# Antibody Fv design against a glutathione S-transferase

The target is a glutathione S-transferase from the BOP clade of grasses.

Target sequence: MSSSSTSGSAEPAAAVRVLGSWTSPFVMRVVVALKLKGVEEYELLQETRGKKSELLLRSNPVHKKIPVLLHHGKPLAESLIIVEYIDEVWPASDGAPAILPRDPYCRAVERFWAQYIDDKFPRGTRVLRGTVAGEEPWLKCPPL

Starting Fv, with heavy (HC) and light (LC) chains each numbered sequentially: VH: QVQLQESGAEVMKPGASVKISCKATGYISNNLVIEWMKQRPGGGLEYIGEISVNSGYAYYNEKFKGKATFTADTSSNTAYMQLSSLTSEDSAVYYCARLVNQRYYWGQGTTLTVSS VL: DIELTQSPATLSVTPGDSVSLSCRASQSVGNTLHWYQQKSHEPPRLLIKYANQLESGIPSRFSGSGSGTDFTLSINSVETEDFGMYFCGQRLAAPRTFGGGTKLEIK

Backbone model:
């Protein structure tokens, strides 16, 4: 067998694939983003706890974590980065709503709070943005 | 209801070209992807490749490069596969397929017979 | 390419028998192995996805097991409607590939 015959690590380039688990809130963030964009022709590749697939390890070798989006055979990791990518690839003009605001400042503010929530709340727990008990966001995007 | 409708059976001479269509109806997503498979009589399935109807982006199995060419018409949600320089080895049933909500849907198949 | 080898090529049984069909991959596909049924003059029908997840509408007499390179499709108490061809397929690596099939036929 030649080494070239094992180069099938990239999946068919037209397909959208997500490495994930239905129990992961970060994976569900990606799935919800895809659904909001009407991108429902994708494959969710199930990862099992404690045994990471070879595809996962190749696709996210730095953190070795799900979710990973495979688009045109190219991997992208980190759920918030993936959501931004989805928002850019399928913009609102394609009949789907925008996920992030267009204004650069408002966009940055939303990203700040999304990261804050992820940093302050452990994996496996879902928390609504800006709903941390007793806190009022000091950094706000003014109404347009 | 997700459905895929393929064009009708074809009888062709060696050396000719043929174009098979696959029209998606029912649920249409913003990233319609049509996969193509070949099945020779009594044989297993071979994956030919796939095309994104919305972008025109196509992937081909190396075995079929030069044989198959994919095109698409976004306005009619239809994918096309052209098979060129036909030989008896191309006689087969050709299926299109889609993956929607983790479920796999197949067209009814297009039978191609190549004989002199 | 990931080669899928199915065995046996033909399995002759009497309705009511229980059977197992094998699919072996040339390299690990994790759990990304699917089973299809195909009756004469019909497109394939998905039976089992991700090695062991029964597709909606498929009878519970069908089950799947295995991971990595060795996979099994089991049919408990074969019914007359179950005769036909069975294929395994993988989607982990491009190009996606299929096994050569197992024909389930009446003895």
């Amino acid at each position: 067998m030649s080494s070239s015959s094992t180069s099938g690590s990239a999946e068919p380039a037209a397909a959208v694939r997500v490495l994930g688990s239905w129990t992961s809130p970060f994976v569900m963030r990606v799935v919800v983003a895809l659904k909001l964009k009407g991108v429902e022709e994708y494959e969710l590749l199930q990862e099992t706890r404690g045994k990471k697939s070879e595809l996962l390890l190749r696709s996210n070798p730095v953190h070795k974590k799900i979710p990973v989006l495979l688009h045109h055979g190219k991997p992208l990791a980190e759920s918030l980065i993936i959501v931004e990518y989805i928002d850019e690839v399928w913009p609102a003009s394609d009949g789907a709503p925008a996920i992030l605001p267009r204004d650069p400042y408002c966009r940055a503010v939303e990203r700040f709070w999304a990261q804050y929530i992820d940093d302050k709340f452990p994996r496996g727990t879902r928390v609504l943005r800006g709903t941390v008990a007793g806190e009022e966001p000091w950094l706000k995007c003014p109404p347009l | 209801q997700v459905q895929l409708q393929e064009s009708g059976a074809e009888v062709m001479k060696p050396g000719a070209s043929v174009k098979i269509s696959c029209k998606a109806t029912g649920y249409i997503s913003n990233n319609l992807v049509i996969e193509w498979m070949k099945q020779r009589p009594g044989g297993g399935l071979e994956y030919i490749g796939e095309i994104s109807v919305n972008s025109g982006y196509a992937y081909y199995n190396e075995k079929f490069k030069g044989k198959a060419t994919f095109t698409a018409d976004t306005s009619s949600n239809t994918a096309y596969m052209q098979l060129s320089s036909l030989t008896s080895e191309d006689s087969a049933v050709y299926y299109c397929a889609r993956l929607v909500n983790q479920r796999y849907y197949w067209g009814q198949g297009t039978t191609l017979t190549v004989s002199s | 390419d990931i080669e899928l080898t199915q065995s046996p090529a033909t399995l002759s049984v009497t309705p009511g028998d229980s059977v197992s069909l094998s699919c072996r991959a040339s390299q690990s596909v994790g759990n990304t192995l699917h089973w299809y049924q195909q009756k004469s003059h019909e497109p394939p029908r998905l039976l089992i996805k991700y090695a062991n997840q029964l597709e909606s509408g498929i009878p519970s007499r069908f089950s799947g097991s295995g991971s990595g390179t060795d996979f099994t499709l089991s049919i408990n108490s074969v019914e007359t409607e179950d005769f036909g061809m069975y294929f395994c397929g993988q989607r982990l690596a491009a190009p996606r590939t299929f096994g050569g099939g197992t024909k389930l036929e009446i003895k």

All structures and binding outcomes here are computed, and none has been measured.

## The two CDR3 loops

In the HC V100L/LC R96Y mutant, the predicted interaction with the target is strengthened. HC V100 touches only target E41, while the longer leucine also reaches E40. LC R96 has no stable contact, whereas tyrosine packs against target P12 and R17, and HC Y59 picks up A10 and E11. An aromatic ring plausibly suits proline and avoids placing a positive charge near R17, though either mutation could account for the gain. Both are carried forward.

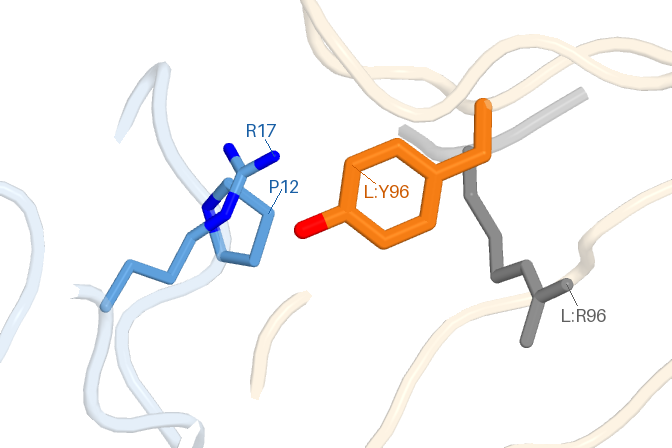
LC R96Y beside target P12 and R17, with the old side chain in gray, the new one in orange and target residues in blue. These views use one predicted model apiece and draw its polar contacts as dashes; only those that persist from model to model count as bonds in the text.

## CDR-H1 and its partner mutations

HC N31F/LC Y96H is dropped, as it is predicted to bind much worse. HC N31 hydrogen-bonds to the target backbone at E40 and E41. Phenylalanine reaches target A15, V16 and W90 but cannot make those bonds, and histidine at LC 96 gives up P12 and R17. The extra hydrophobic contact apparently fails to cover these losses.

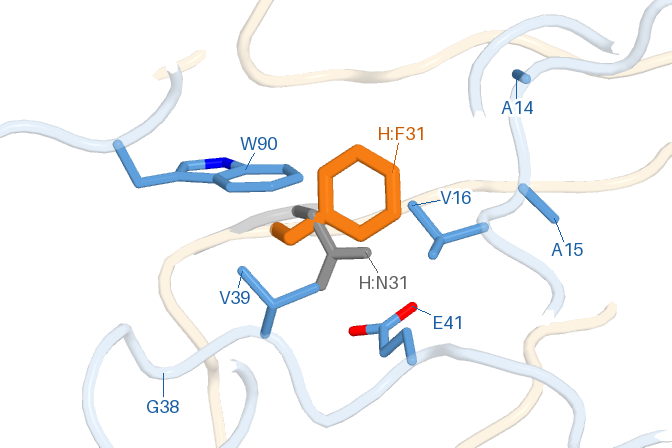
HC N31F among target residues including V16, V39, E41 and W90.

HC L32R/I51W seems to hurt predicted binding badly. Before and after, HC 32 only grazes target E41 and HC 51 only grazes A14. The losses appear nearby: HC N31 loses its E40 backbone bond and E41 packing, and HC V33 leaves A14. The larger side chains may disturb the shape of the loops.

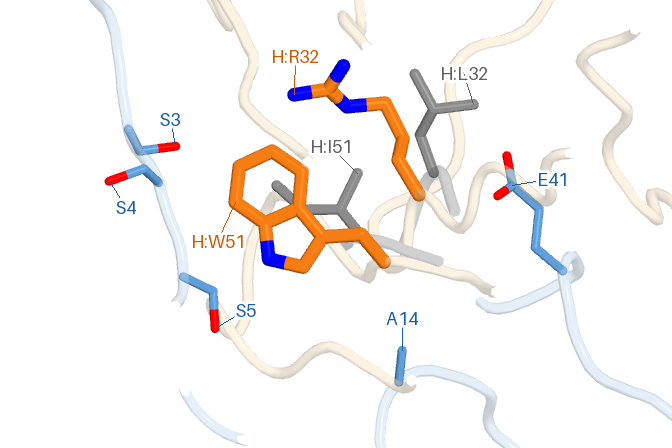
HC I51W and L32R with target A14 and E41.

Judged against the best design so far, HC L32R alone has a looser predicted hold on the target. Arginine now packs against target E41, but forms no salt bridge, and HC N31 loses the same contacts as before. Leucine may therefore serve to position its neighbor. The milder decline suggests that I51W adds harm in the double mutant.

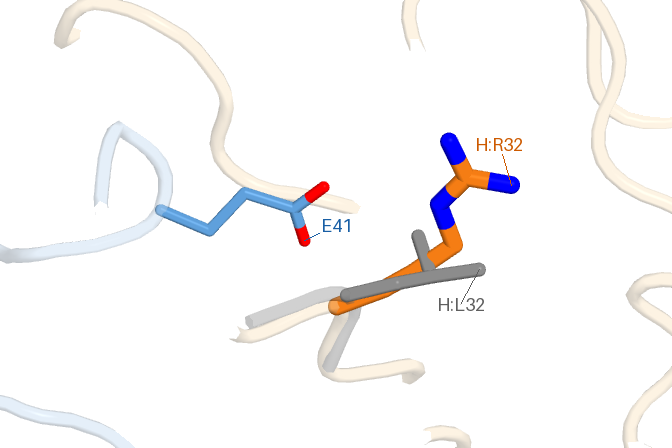
HC L32R beside target E41.

## Around the target's N-terminal segment and R17

The predicted effect of HC Y59L/LC R91F is much weaker binding. HC Y59 normally lies along target A10, E11 and P12, while LC R91 forms a salt bridge with E43 and a backbone hydrogen bond with R17. The mutations remove a broad ring and a complementary charge. No reliable binding pose emerges, so the new contacts are unknown.

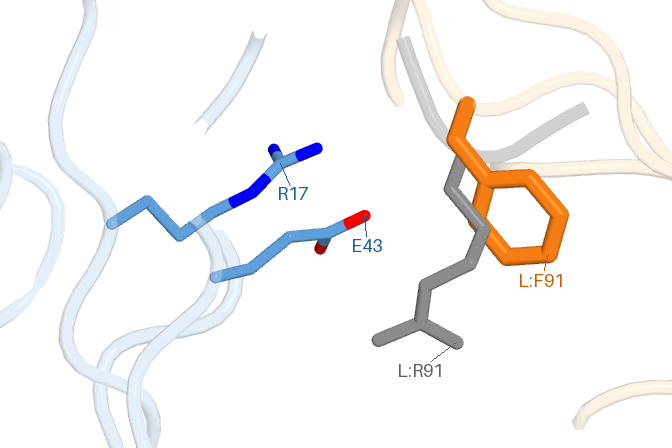
LC R91F laid onto the earlier design's pose, with target R17 and E43.

With HC N30D/Y59R in place, predicted binding falls sharply, and the model again cannot place the Fv with confidence. HC N30 ordinarily hydrogen-bonds to the target backbone at K37 and G38. Aspartate lacks its side-chain hydrogen-bond donor and adds negative charge near an acidic loop, while arginine replaces the ring lying on target A10 to P12. Either could be responsible.

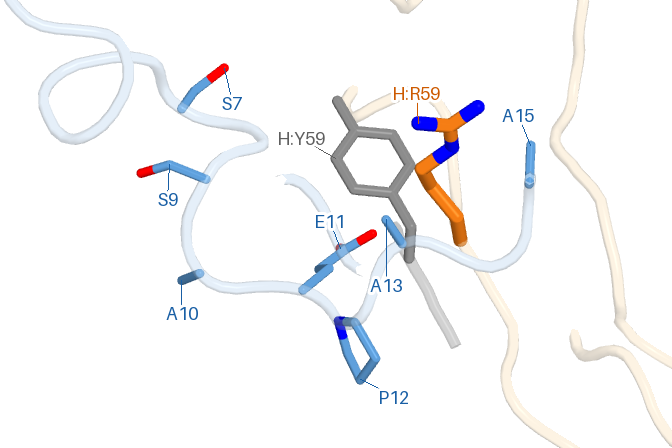
HC Y59R beside the target's N-terminal segment, including A10, E11 and P12.

In the LC R91D mutant, the predicted interaction is greatly weakened, with no dependable pose. This single mutation replaces the salt-bridge partner of target E43 with a like charge. Both aspartate here and phenylalanine earlier remove the long, positive side chain, which suggests that the arginine is an anchor.

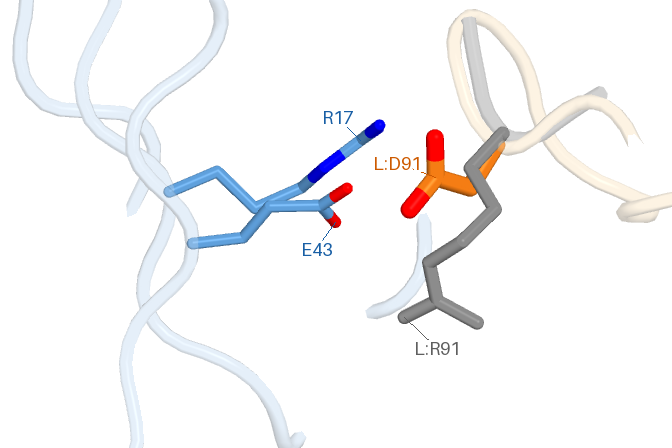
LC R91D laid onto the earlier design's pose, with target R17 and E43.

## CDR-H3 and the target's E40 to L44 stretch

HC L32H/L99Y is set aside, since it is expected to bind worse. Histidine at HC 32 stays at the fringe of target E41, and tyrosine at HC 99 packs on E43 as leucine does. However, HC N101 loses its backbone bond to target E40, and HC Q102 loses W22 and its bond to Y42. The added bulk may shift CDR-H3.

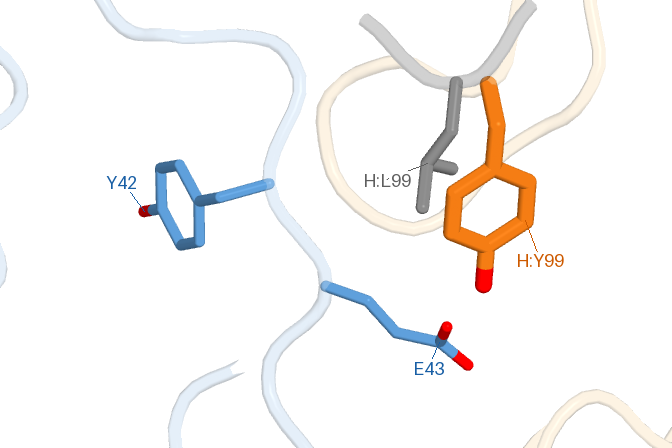
HC L99Y with target Y42 and E43.

HC Y57W/Q102A appears to harm predicted binding. Tryptophan at HC 57 keeps target A13 but trades H72 for E11. HC Q102 packs on target W22 and hydrogen-bonds to the backbone of Y42 and L44, whereas alanine only brushes Y42. Losing the glutamine's reach and amide is a plausible cause, although it is not tested alone.

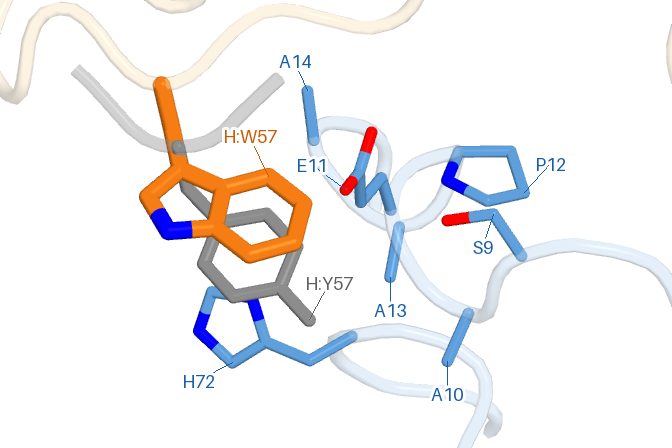
HC Y57W near target E11, A13 and H72.

Compared with the best design so far, the modelled hold of HC S52A/N101K is neither firmer nor looser. Alanine at HC 52 touches target A14 just as serine does. Lysine at HC 101 keeps the backbone-to-backbone bond with target E40, which needs no particular side chain, and adds packing there without a salt bridge. Neither mutation is carried forward.

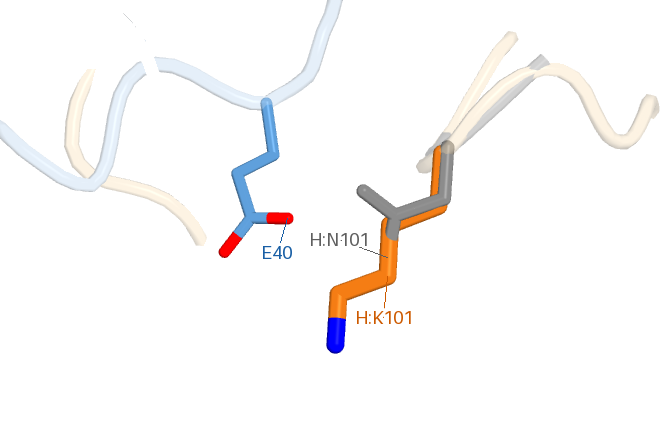
HC N101K beside target E40.

## The interface edge at target R58

The expected effect of HC A58T/LC A93E is stronger binding. Neither alanine has a lasting target contact. Threonine just grazes target A13, but glutamate forms a salt bridge with R58 on a target helix. That charge pair is the likelier source of the gain, which comes even though HC Y59 loses A10 and E11. Both mutations are carried forward.

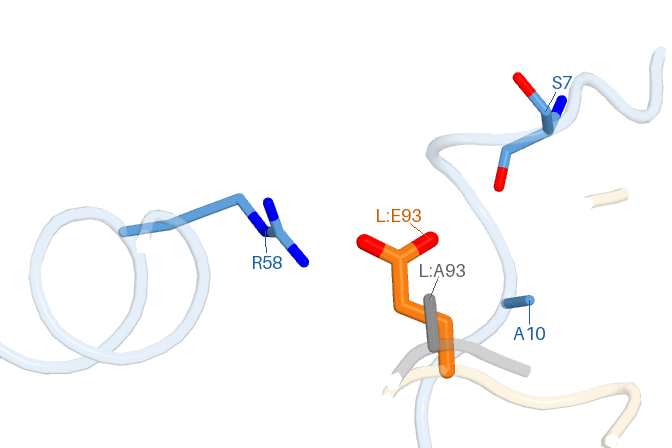
LC A93E with target S7, A10 and R58.

## Heavy-chain contacts with the acidic residues

With HC Y27D/S29Q in place, predicted binding drops steeply. HC Y27 and S29 pack against and hydrogen-bond to target E40 and E41, respectively. Aspartate makes no stable contact and may be repelled by these glutamates, while the longer glutamine only skims G38, E40 and E41. HC N30 and N31 also lose contacts, suggesting that the whole loop fits less well.

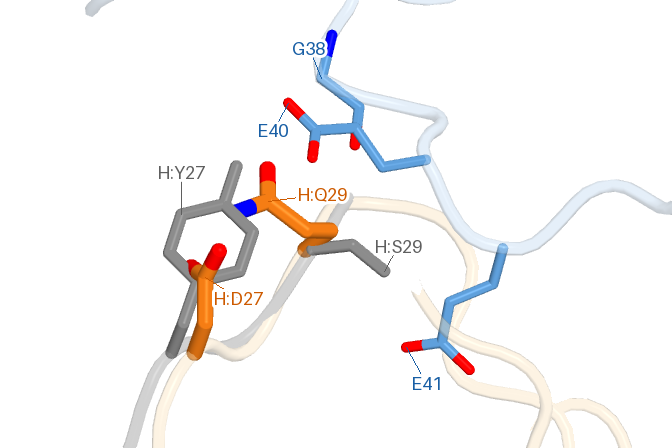
HC S29Q and Y27D with target G38, E40 and E41.

In the HC Y27W/L99Q mutant, the computed interaction is much weaker. Tryptophan lacks the tyrosine hydroxyl, loses the hydrogen bond to target E40 and scarcely touches it. Glutamine at HC 99 still packs on target E43, so the contacts point more toward HC 27, without excluding a cost from the lost leucine.

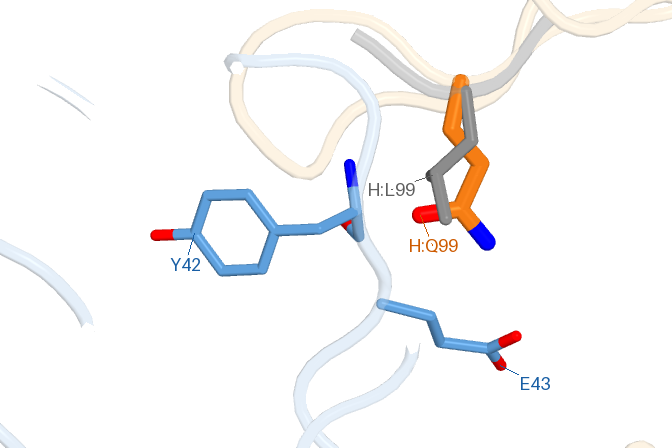
HC L99Q with target Y42 and E43.

## Backbone contacts in CDR-L3 and CDR-H1

LC A94G is a keeper, predicted to bind the target better. Alanine packs on target P12, while glycine instead makes a backbone-to-backbone hydrogen bond with A10. HC Y59 also gains packing and a hydrogen bond at target S9, although LC Y96 leaves R17. Removing the methyl group probably gives the two backbones room or flexibility to pair.

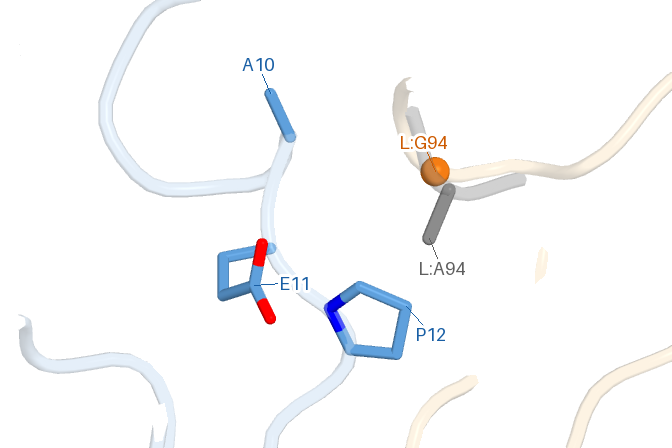
LC A94G beside target A10, E11 and P12.

HC N30A/I51Y looks very damaging to predicted binding. Alanine at HC 30 retains the contacts with target G38 but loses the hydrogen bond to the K37 backbone. Tyrosine at HC 51 remains marginal to target A14. HC V33 and E50 gain contacts, while HC Y57 loses A13 and HC Y59 loses its S9 bond. Both the missing amide and crowding at HC 51 may contribute.

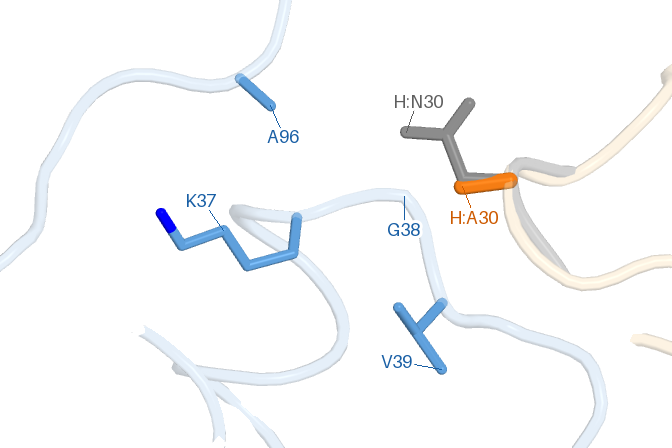
HC N30A with target K37, G38, V39 and A96.

## The overall interface

The best design overall carries HC A58T/V100L and LC A93E/A94G/R96Y. It has a confidently modelled interface and is predicted to bind far better than the starting Fv.

Final sequence: VH: QVQLQESGAEVMKPGASVKISCKATGYISNNLVIEWMKQRPGGGLEYIGEISVNSGYTYYNEKFKGKATFTADTSSNTAYMQLSSLTSEDSAVYYCARLLNQRYYWGQGTTLTVSS VL: DIELTQSPATLSVTPGDSVSLSCRASQSVGNTLHWYQQKSHEPPRLLIKYANQLESGIPSRFSGSGSGTDFTLSINSVETEDFGMYFCGQRLEGPYTFGGGTKLEIK

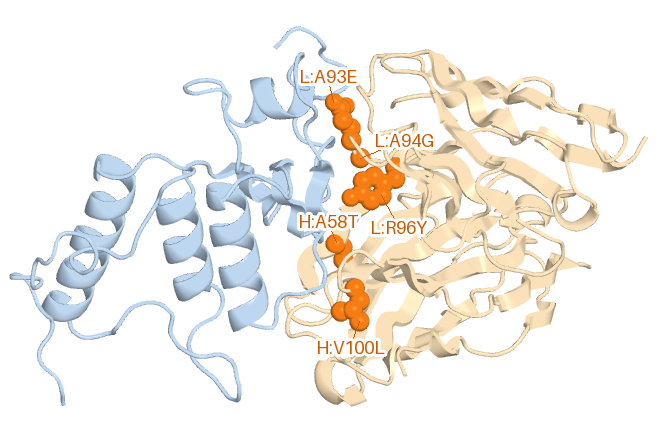
The whole final complex, with the target in pale blue, the binder in pale orange and side chains that differ from the start as orange spheres.

Along the target's K37 to L44 stretch, the predictions favor hydrogen-bonding side chains at HC Y27, S29, N30, N31 and Q102, with leucine packing at HC 99 and 100. They also favor matched charges: LC R91 with target E43, LC E93 with R58, and the unvaried HC R98 with E41. Against the target's N-terminal segment, they favor tyrosines at HC 57, HC 59 and LC 96, and glycine at LC 94. HC 52 and 101 appear more tolerant.

The predictions argue against removing the LC 91 arginine, placing acidic residues near the target's glutamates, or trading CDR-H1 hydrogen bonds for bulk. They also disfavor enlarging HC L32 or I51, which hardly touch the target but may support the loops that do. Much of this rests on double mutants, so most single-position preferences remain inferences.